# Editing a minibinder against a BFD-like domain protein

An isoleucine sits on a strand of the target, between a glutamine and a phenylalanine, offering a greasy, branched side chain to an approaching binder. The target is a BFD-like [2Fe-2S] binding domain-containing protein from Carboxydocella, and the binder is a 63-residue minibinder. None of the binders here has been made or tested, so all structures and effects on binding are predictions.

Target sequence: MAGCGQACCSQEGCGEKNQIPRCPICGNEGQPVSPRTLRNLLKTGLIEQIVEEDYHLCQNPECQVVYFHRELGQIFGRDALTVKVWWKDPGLDVPLCYCKGVTRGQIREAWEKGARTFAEIVKATGAMGGRRCEYENPAGRCCSSAIQAYLQELEGNINFG

Starting binder: QELFSNLQYRYFRREVKKKPSKKKLKYYKRLLRLAERELRKDPSKADRRFYERIARLLRKAIA

A model of the two together, with the target as the first chain:
């Protein structure tokens, strides 16, 4: 009896290439994102173009592409979204917590008033807890990573003279 | 509301010249139906020219 207690070829993952699609414009590795994020955030005229799978976001802050479907050759740039995209736009008016509408500027203000830790910033600004990140955050995920990244940026900037 | 943003259109123009896969052909046929629907809505002169250009490129790629 041929044992198949290990990686069995009858599993759906057998033979599938394990490569993450890259942004067709900048070449950087993409990050998976649900089509429902796109449907909620793209401009109305674009929604009917959205297929049911295989979307990725472009992680490169210098690239205009936000979402892409590599196989279809489909891209959506910053101008296709109804919101500003936090990893593409460094502005103070850009939300880092879209569910609660907490902007980069509000987090900076709390920082300037003495809040330092993630927990302190959340308490001071009202960020987090909205449970709508898949729909409202352009990354389709919890805003904690965006807030943490900004706090690290603020810590680094205190070394400017 | 446009069928393509500016970035989308510039990239589309390059991709549509390439021989499409079966999956991409299905997508192009869908885009063509959307463009033709917009044309039937009696769009502005500028929008009509835009959608007609998109449709011509798609018909060539599908043929």

That isoleucine is the target's Ile75. From the binder's first helix, Leu7 rests against it and against the target's Gln64 and Val65, while Tyr11 meets it along with Pro24, Ile25 and Gly73. The binder's Gln8 hydrogen-bonds to the target's Gln49 and lies against Phe76. Just before this helix, the binder's Ser5 hydrogen-bonds to the target's Asp79.

The binder's second helix covers a more polar stretch. Its Lys24 and Tyr27 touch the target's Leu72, and its Lys23 and Arg37 form salt bridges with the target's Glu71 and Glu48, respectively.

Each design is made from the running best and compared with it, beginning with the starting binder. Edits always refer to binder positions.

## Design 1: Q8Y

Q8Y comes out behind in the prediction. The binder's Gln8 reaches the target's Gln49 and Phe76, whereas tyrosine lies against Gln74 and Ile75 instead. The Ser5 hydrogen bond to the target's Asp79 also disappears. The rigid ring may fit this spot less well than a slimmer, flexible side chain, and the edit is dropped.

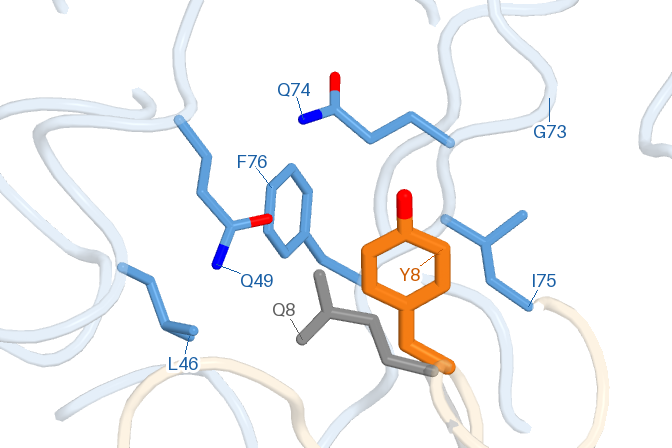
Q8Y near the target's Gln49, Gln74, Ile75 and Phe76, with the old side chain in gray, the new one in orange and target residues in blue. Each close-up shows one of several predicted models, with close polar atoms joined by dashes; the text goes by what most predictions agree on, which may be fewer bonds.

## Design 2: Y27R

With Y27R, the modelled interface deteriorates sharply, and the binder has no reliable placement. In the running best, Tyr27 lies against the target's Leu72 and Gln74 and hydrogen-bonds to the latter. Arginine can donate hydrogen bonds, but it replaces a broad aromatic face with a mobile, charged chain. That face is probably what this surface needs, so Tyr27 stays.

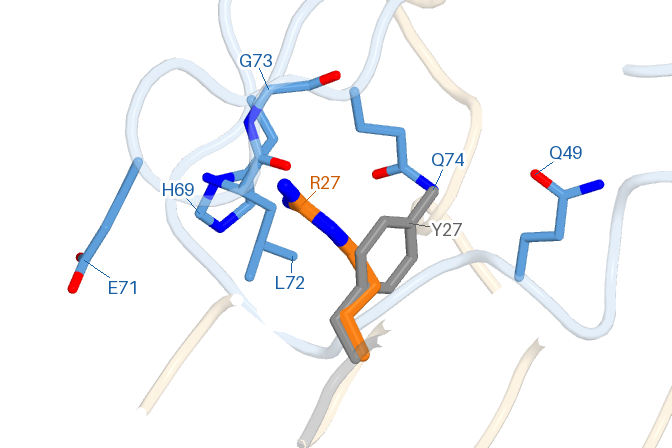
Y27R laid onto the earlier design's pose, near the target's Glu71, Leu72 and Gln74.

## Design 3: L3Q+K24M+Y27W+L31N

L3Q+K24M+Y27W+L31N is expected to be a much weaker binder, and its position on the target is uncertain. The binder's Leu3 and Leu31, both of which touch the target's Gln49, become polar. Both binder residues beside the target's Leu72 change too, with tryptophan removing the hydroxyl at position 27. Any of these could matter, and the set is discarded.

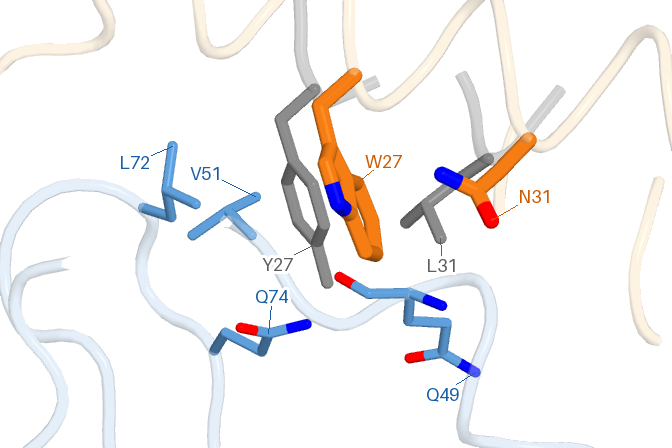
Y27W and L31N laid onto the earlier design's pose, beside the target's Gln49, Val51, Leu72 and Gln74.

## Design 4: Q1L+N6K+Q8F+R14I

Q1L+N6K+Q8F+R14I falls far behind in the prediction, with no dependable binding arrangement. Beforehand, the binder's Gln1 has no steady contact, and Asn6 and Arg14 only graze the target's Asp79 and Ile25, respectively. Gln8 is the most engaged of the four, so another ring there is a plausible problem, though this design cannot single it out. None of the edits is kept.

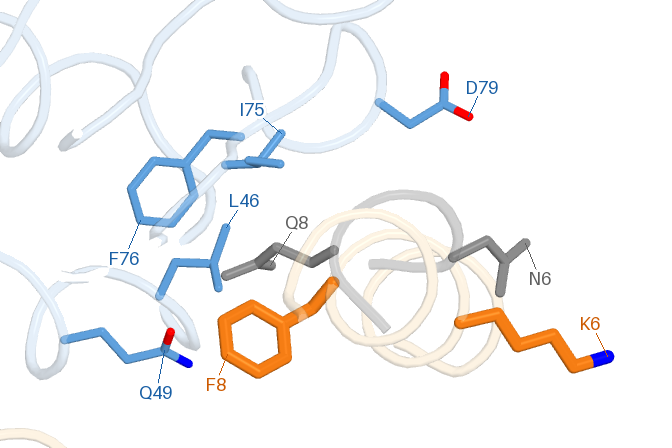
Q8F and N6K, with the target's Gln49, Ile75, Phe76 and Asp79.

## Design 5: Y11F

Y11F leaves predicted binding about level. Like tyrosine, phenylalanine nestles against the target's Pro24, Ile25, Gly73 and Ile75. On this largely nonpolar patch, the ring appears to do the work and the hydroxyl seems dispensable. The running best keeps Tyr11.

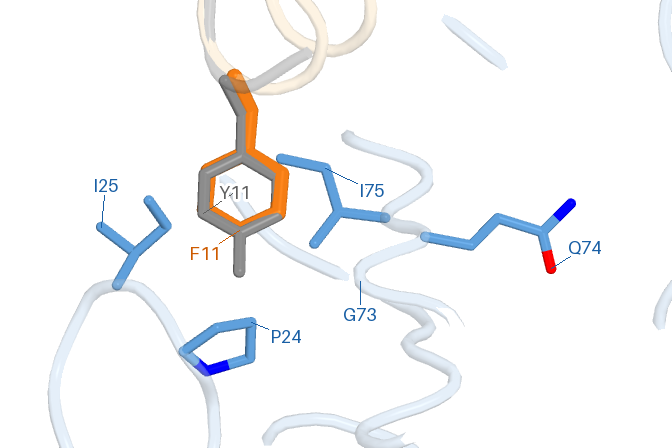
Y11F against the target's Pro24, Ile25, Gly73 and Ile75.

## Design 6: K24R

The modelled interface is about as good with K24R as without it. Arginine preserves lysine's contact with the target's Leu72 and adds hydrogen bonds to the backbone of Glu71 and Leu72, a natural pairing for its guanidinium group. Meanwhile, the binder's Ser5 loses its bond to the target's Asp79. The extra hydrogen bonds bring no net gain, and the edit is not adopted.

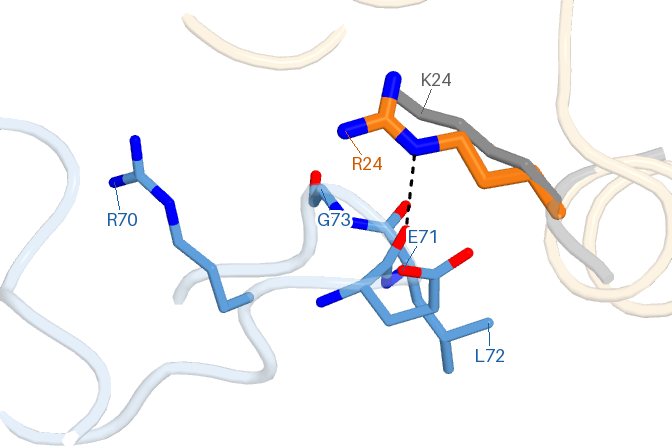
K24R beside the target's Arg70, Glu71, Leu72 and Gly73.

## Design 7: K24Y

K24Y is expected to be a far weaker binder. Where lysine touches the target's Leu72, tyrosine also reaches Glu71 and His69, hydrogen-bonding to the histidine. The Ser5 bond is lost, but that also happens with arginine, so the contacts do not explain the drop. Perhaps a flexible, positive side chain better suits the neighborhood of the acidic Glu71. Lys24 remains.

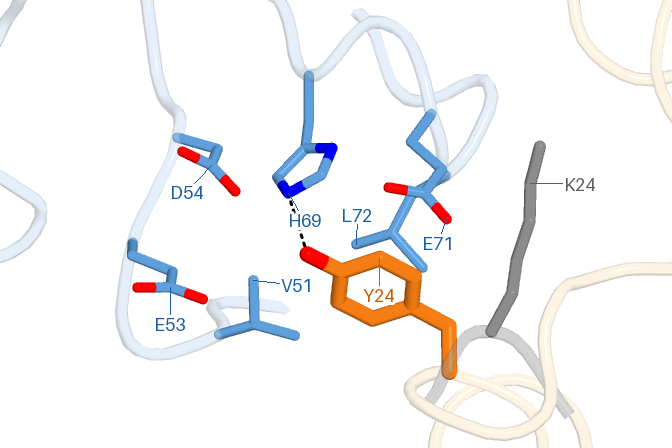
K24Y near the target's His69, Glu71 and Leu72, with the old binder laid onto the new pose.

## Design 8: Q8M+Y11F+E15Y+K24D

For Q8M+Y11F+E15Y+K24D, the prediction is far poorer and the docking is unreliable. Y11F is neutral alone, which directs suspicion toward the other edits. Methionine removes the amide that bonds to the target's Gln49, tyrosine adds bulk near its Gly73, and aspartate brings negative charge toward its Glu71. These effects cannot be separated, and the running best is unchanged.

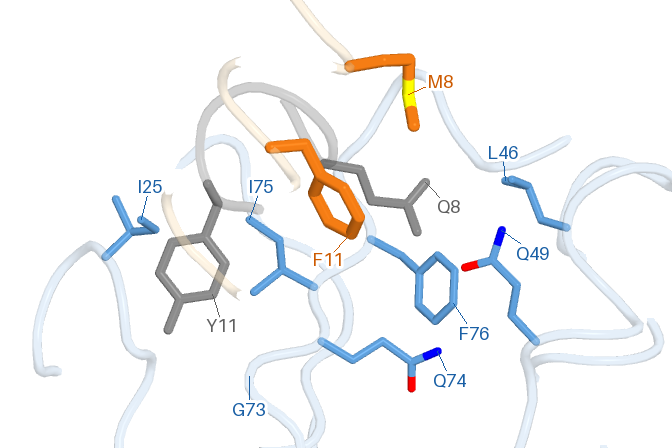
Y11F and Q8M laid onto the earlier design's pose, near the target's Ile25, Gln49, Ile75 and Phe76.

## Design 9: L3M+E15G+R30K+L34F

L3M+E15G+R30K+L34F makes the modelled interface deteriorate badly. Locally, much survives: the binder's Met3 keeps the backbone hydrogen bond to the target's Gln49, though not the packing, and Lys30 and Phe34 still engage the target's Glu48.

Elsewhere, the binder's Leu7 loses the target's Val65, Tyr11 loses Ile25, and Ser5 loses its bond to Asp79. Gly15 makes no steady contact, and since glycine tends to destabilize helices, it might loosen the first one. The set is dropped without a clear culprit.

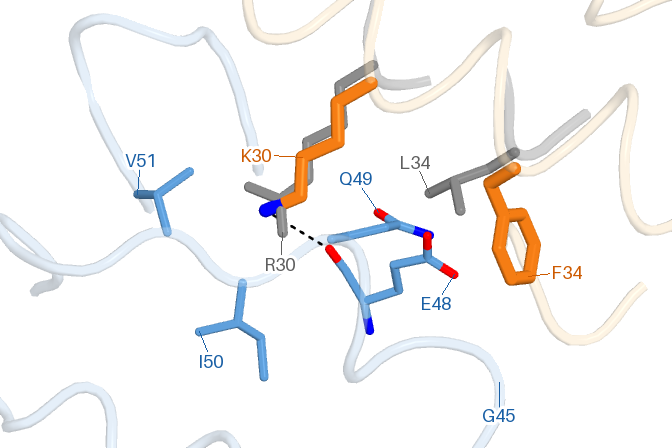
R30K and L34F beside the target's Glu48, Gln49 and Ile50.

## Design 10: E15K

E15K comes out behind in the prediction. The binder's Glu15 only brushes the target's Gly73, and lysine has no steady partner. The visible changes lie further along the helix: Gln8 leaves the target's Gln49 and Phe76 for Gln74 and the Gly73 backbone, Leu7 gains Ile25, and Ser5 loses its bond to Asp79. Reversing a peripheral charge apparently can reseat the helix. Glu15 is retained.

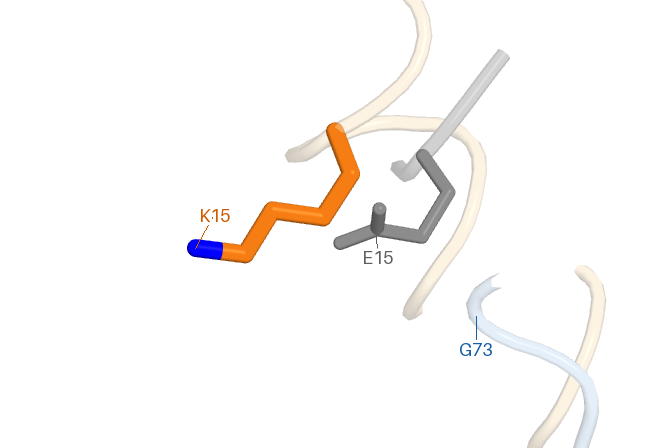
E15K near the target's Gly73.

## Design 11: L3V+Q8L+K24R+R30A

Expected binding is much weaker with L3V+Q8L+K24R+R30A. The shorter Val3 and Ala30 give up their predecessors' contacts with the target's Gln49 and Glu48, respectively. Leu8 trades the target's Gln49 and Phe76 for Ile75, while Arg24 bonds to the backbone from Arg70 to Leu72.

The whole binder shifts. Its Phe4 finds the target's Gln64 and Gly77, but its Leu7 comes away from Val65 and Ile75. Losing that hydrophobic seat may outweigh the new contacts, and the design is set aside.

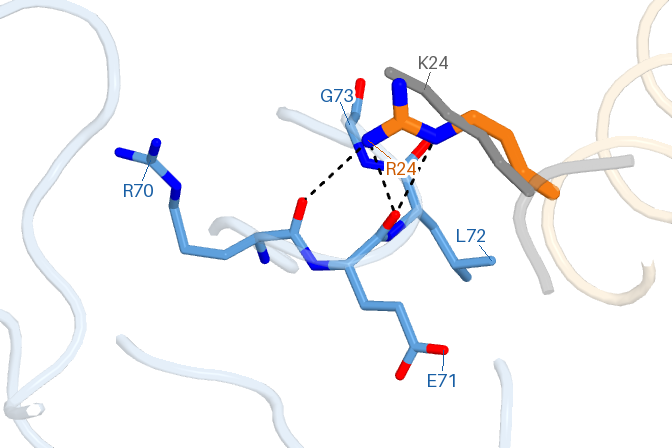
K24R alongside the target's Arg70, Glu71 and Leu72.

## Design 12: E2D

E2D makes no appreciable difference to the prediction. Glutamate and aspartate both skim the target's Gly45 and Leu46 from a loop at the binder's tip. Shortening so loosely engaged a side chain while preserving its charge would be expected to matter little. Glu2 stays.

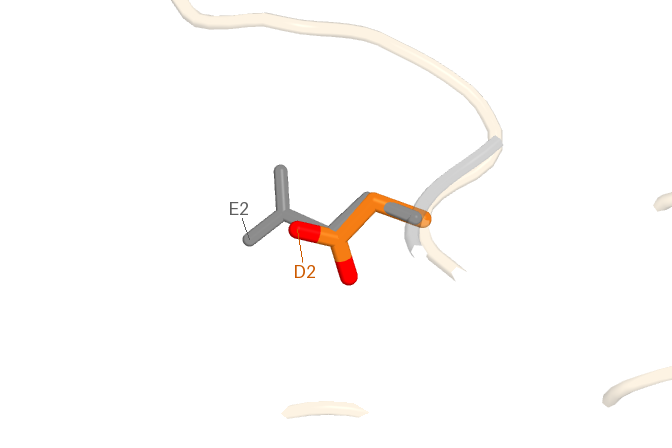
E2D, with no target residue near enough to be drawn.

## Design 13: E2S+L7G+Q8R+R37N

E2S+L7G+Q8R+R37N ends up far behind in the prediction. Ser2 remains peripheral, and Arg8 keeps the target's Gln49 and Phe76 while adding Ile75. Gly7, however, has no side chain to fill leucine's place among the target's Gln64, Val65 and Ile75. Asn37 forfeits the salt bridge to the target's Glu48, and Tyr11 slips off its Ile25. The vacated space and missing charge pair are both plausible causes, and no edit is carried forward.

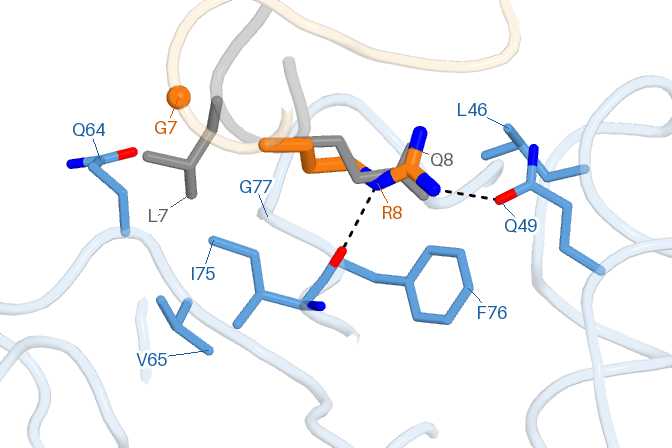
Q8R and L7G, with the target's Gln49, Gln64, Val65, Ile75 and Phe76.

## Design 14: L7F

With L7F, the modelled interface improves. Phenylalanine keeps leucine's contacts with the target's Gln64, Val65 and Ile75, extends to Gly77, and gains a backbone hydrogen bond with Asp79. The binder's Ser5 also settles against that aspartate, although Leu3 and Leu31 no longer lean on the target's Gln49. The larger ring probably fills this partly hydrophobic surface more completely. This design becomes the running best.

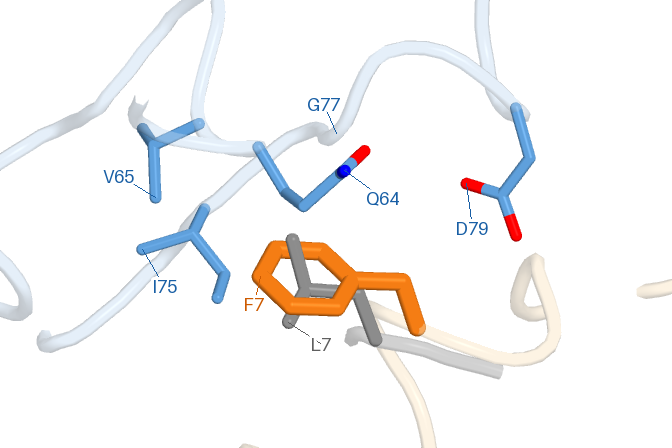
L7F among the target's Gln64, Val65, Ile75, Gly77 and Asp79.

## Design 15: Y11R

Y11R is expected to be a much weaker binder than the new running best. Arginine holds on to the target's Ile75 but loses the ring's contacts with Pro24, Ile25 and Gly73. The binder's Ser5 leaves the target's Asp79 and Ala80, while Tyr27 and Leu31 gain contacts with Gln49. Since phenylalanine is tolerated here, the likely problem is putting a charged chain where a nonpolar ring fits. The edit is rejected.

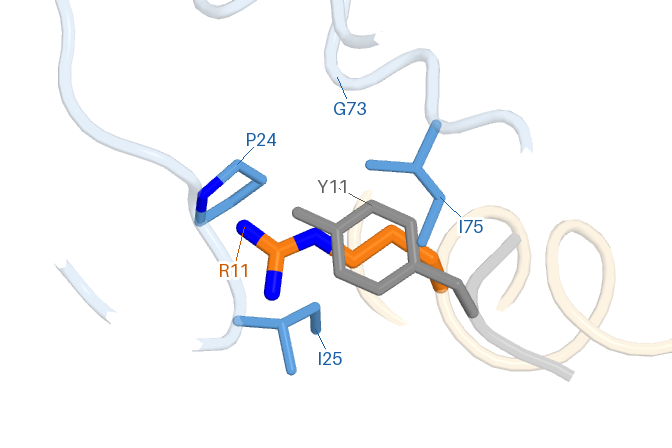
Y11R facing the target's Pro24, Ile25, Gly73 and Ile75.

## Design 16: E2R+Q8E+Y11F+K24R

E2R+Q8E+Y11F+K24R comes out ahead in the prediction. The binder's Glu8 gives up glutamine's hydrogen bonds to the target's Gln49 and Ile75 backbone, lies against Ile75 and Phe76, and bonds to the Gly77 backbone. Phe11 preserves tyrosine's contacts, Arg24 adds bonds to the target's Glu71 and Leu72 backbone, and Arg2 only grazes Leu46.

Elsewhere, the binder's Gln1 gains the target's Lys43, Leu3 regains Gln49, and Phe7 reaches Ile25. Ser5 lets go of Asp79 and Ala80, so those contacts appear dispensable. Y11F and K24R are each neutral in the starting binder, but that does not establish which edit helps here. All four are carried forward with L7F.

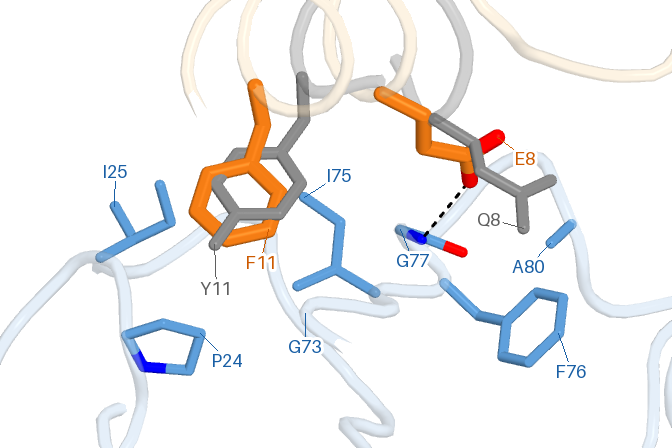
Y11F and Q8E near the target's Pro24, Ile25, Ile75, Phe76 and Gly77.

## The overall best

Design 16 is the overall best, and it comes out far ahead of the starting binder in the prediction, with a confidently modelled interface. It carries E2R+L7F+Q8E+Y11F+K24R.

Final binder: QRLFSNFEYRFFRREVKKKPSKKRLKYYKRLLRLAERELRKDPSKADRRFYERIARLLRKAIA

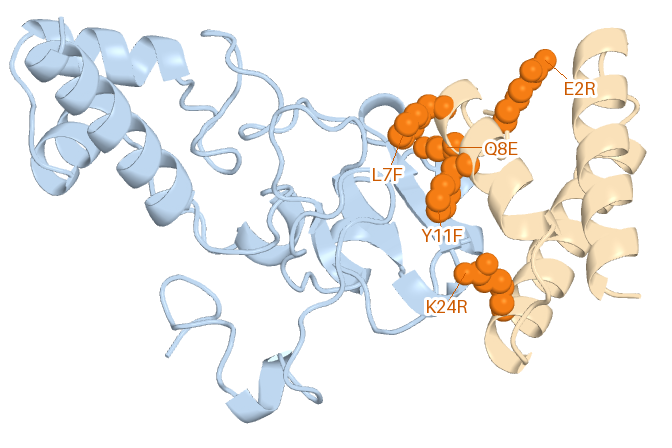
The whole final complex, with the target in pale blue, the binder in pale orange and side chains that differ from the start as orange spheres.

## What this target wants from a binder

The predictions favor aromatic rings on either side of the target's Ile75: phenylalanine at binder position 7, toward Val65, and phenylalanine or tyrosine at position 11, toward Pro24 and Ile25. At position 8, they lean toward a flexible polar residue that stays against the target's Phe76. Glutamate serves in the best combination, even without a hydrogen bond to Gln49.

On the second helix, they favor keeping Tyr27 against the target's Leu72 and Gln74, with lysine or arginine at position 24. The best design also retains the salt bridges from Lys23 to the target's Glu71 and from Arg37 to its Glu48, along with Leu3, Arg30, Leu31 and Leu34 around the target's Glu48 and Gln49. None of these is tested by a single edit.

The predictions argue against arginine at binder positions 11 or 27, tyrosine at 8 or 24, and lysine at 15. Glycine in the first helix is also suspect, though it appears only alongside other edits. Overall, they favor a well-seated hydrophobic center, and additional hydrogen bonds around it do not by themselves promise a gain.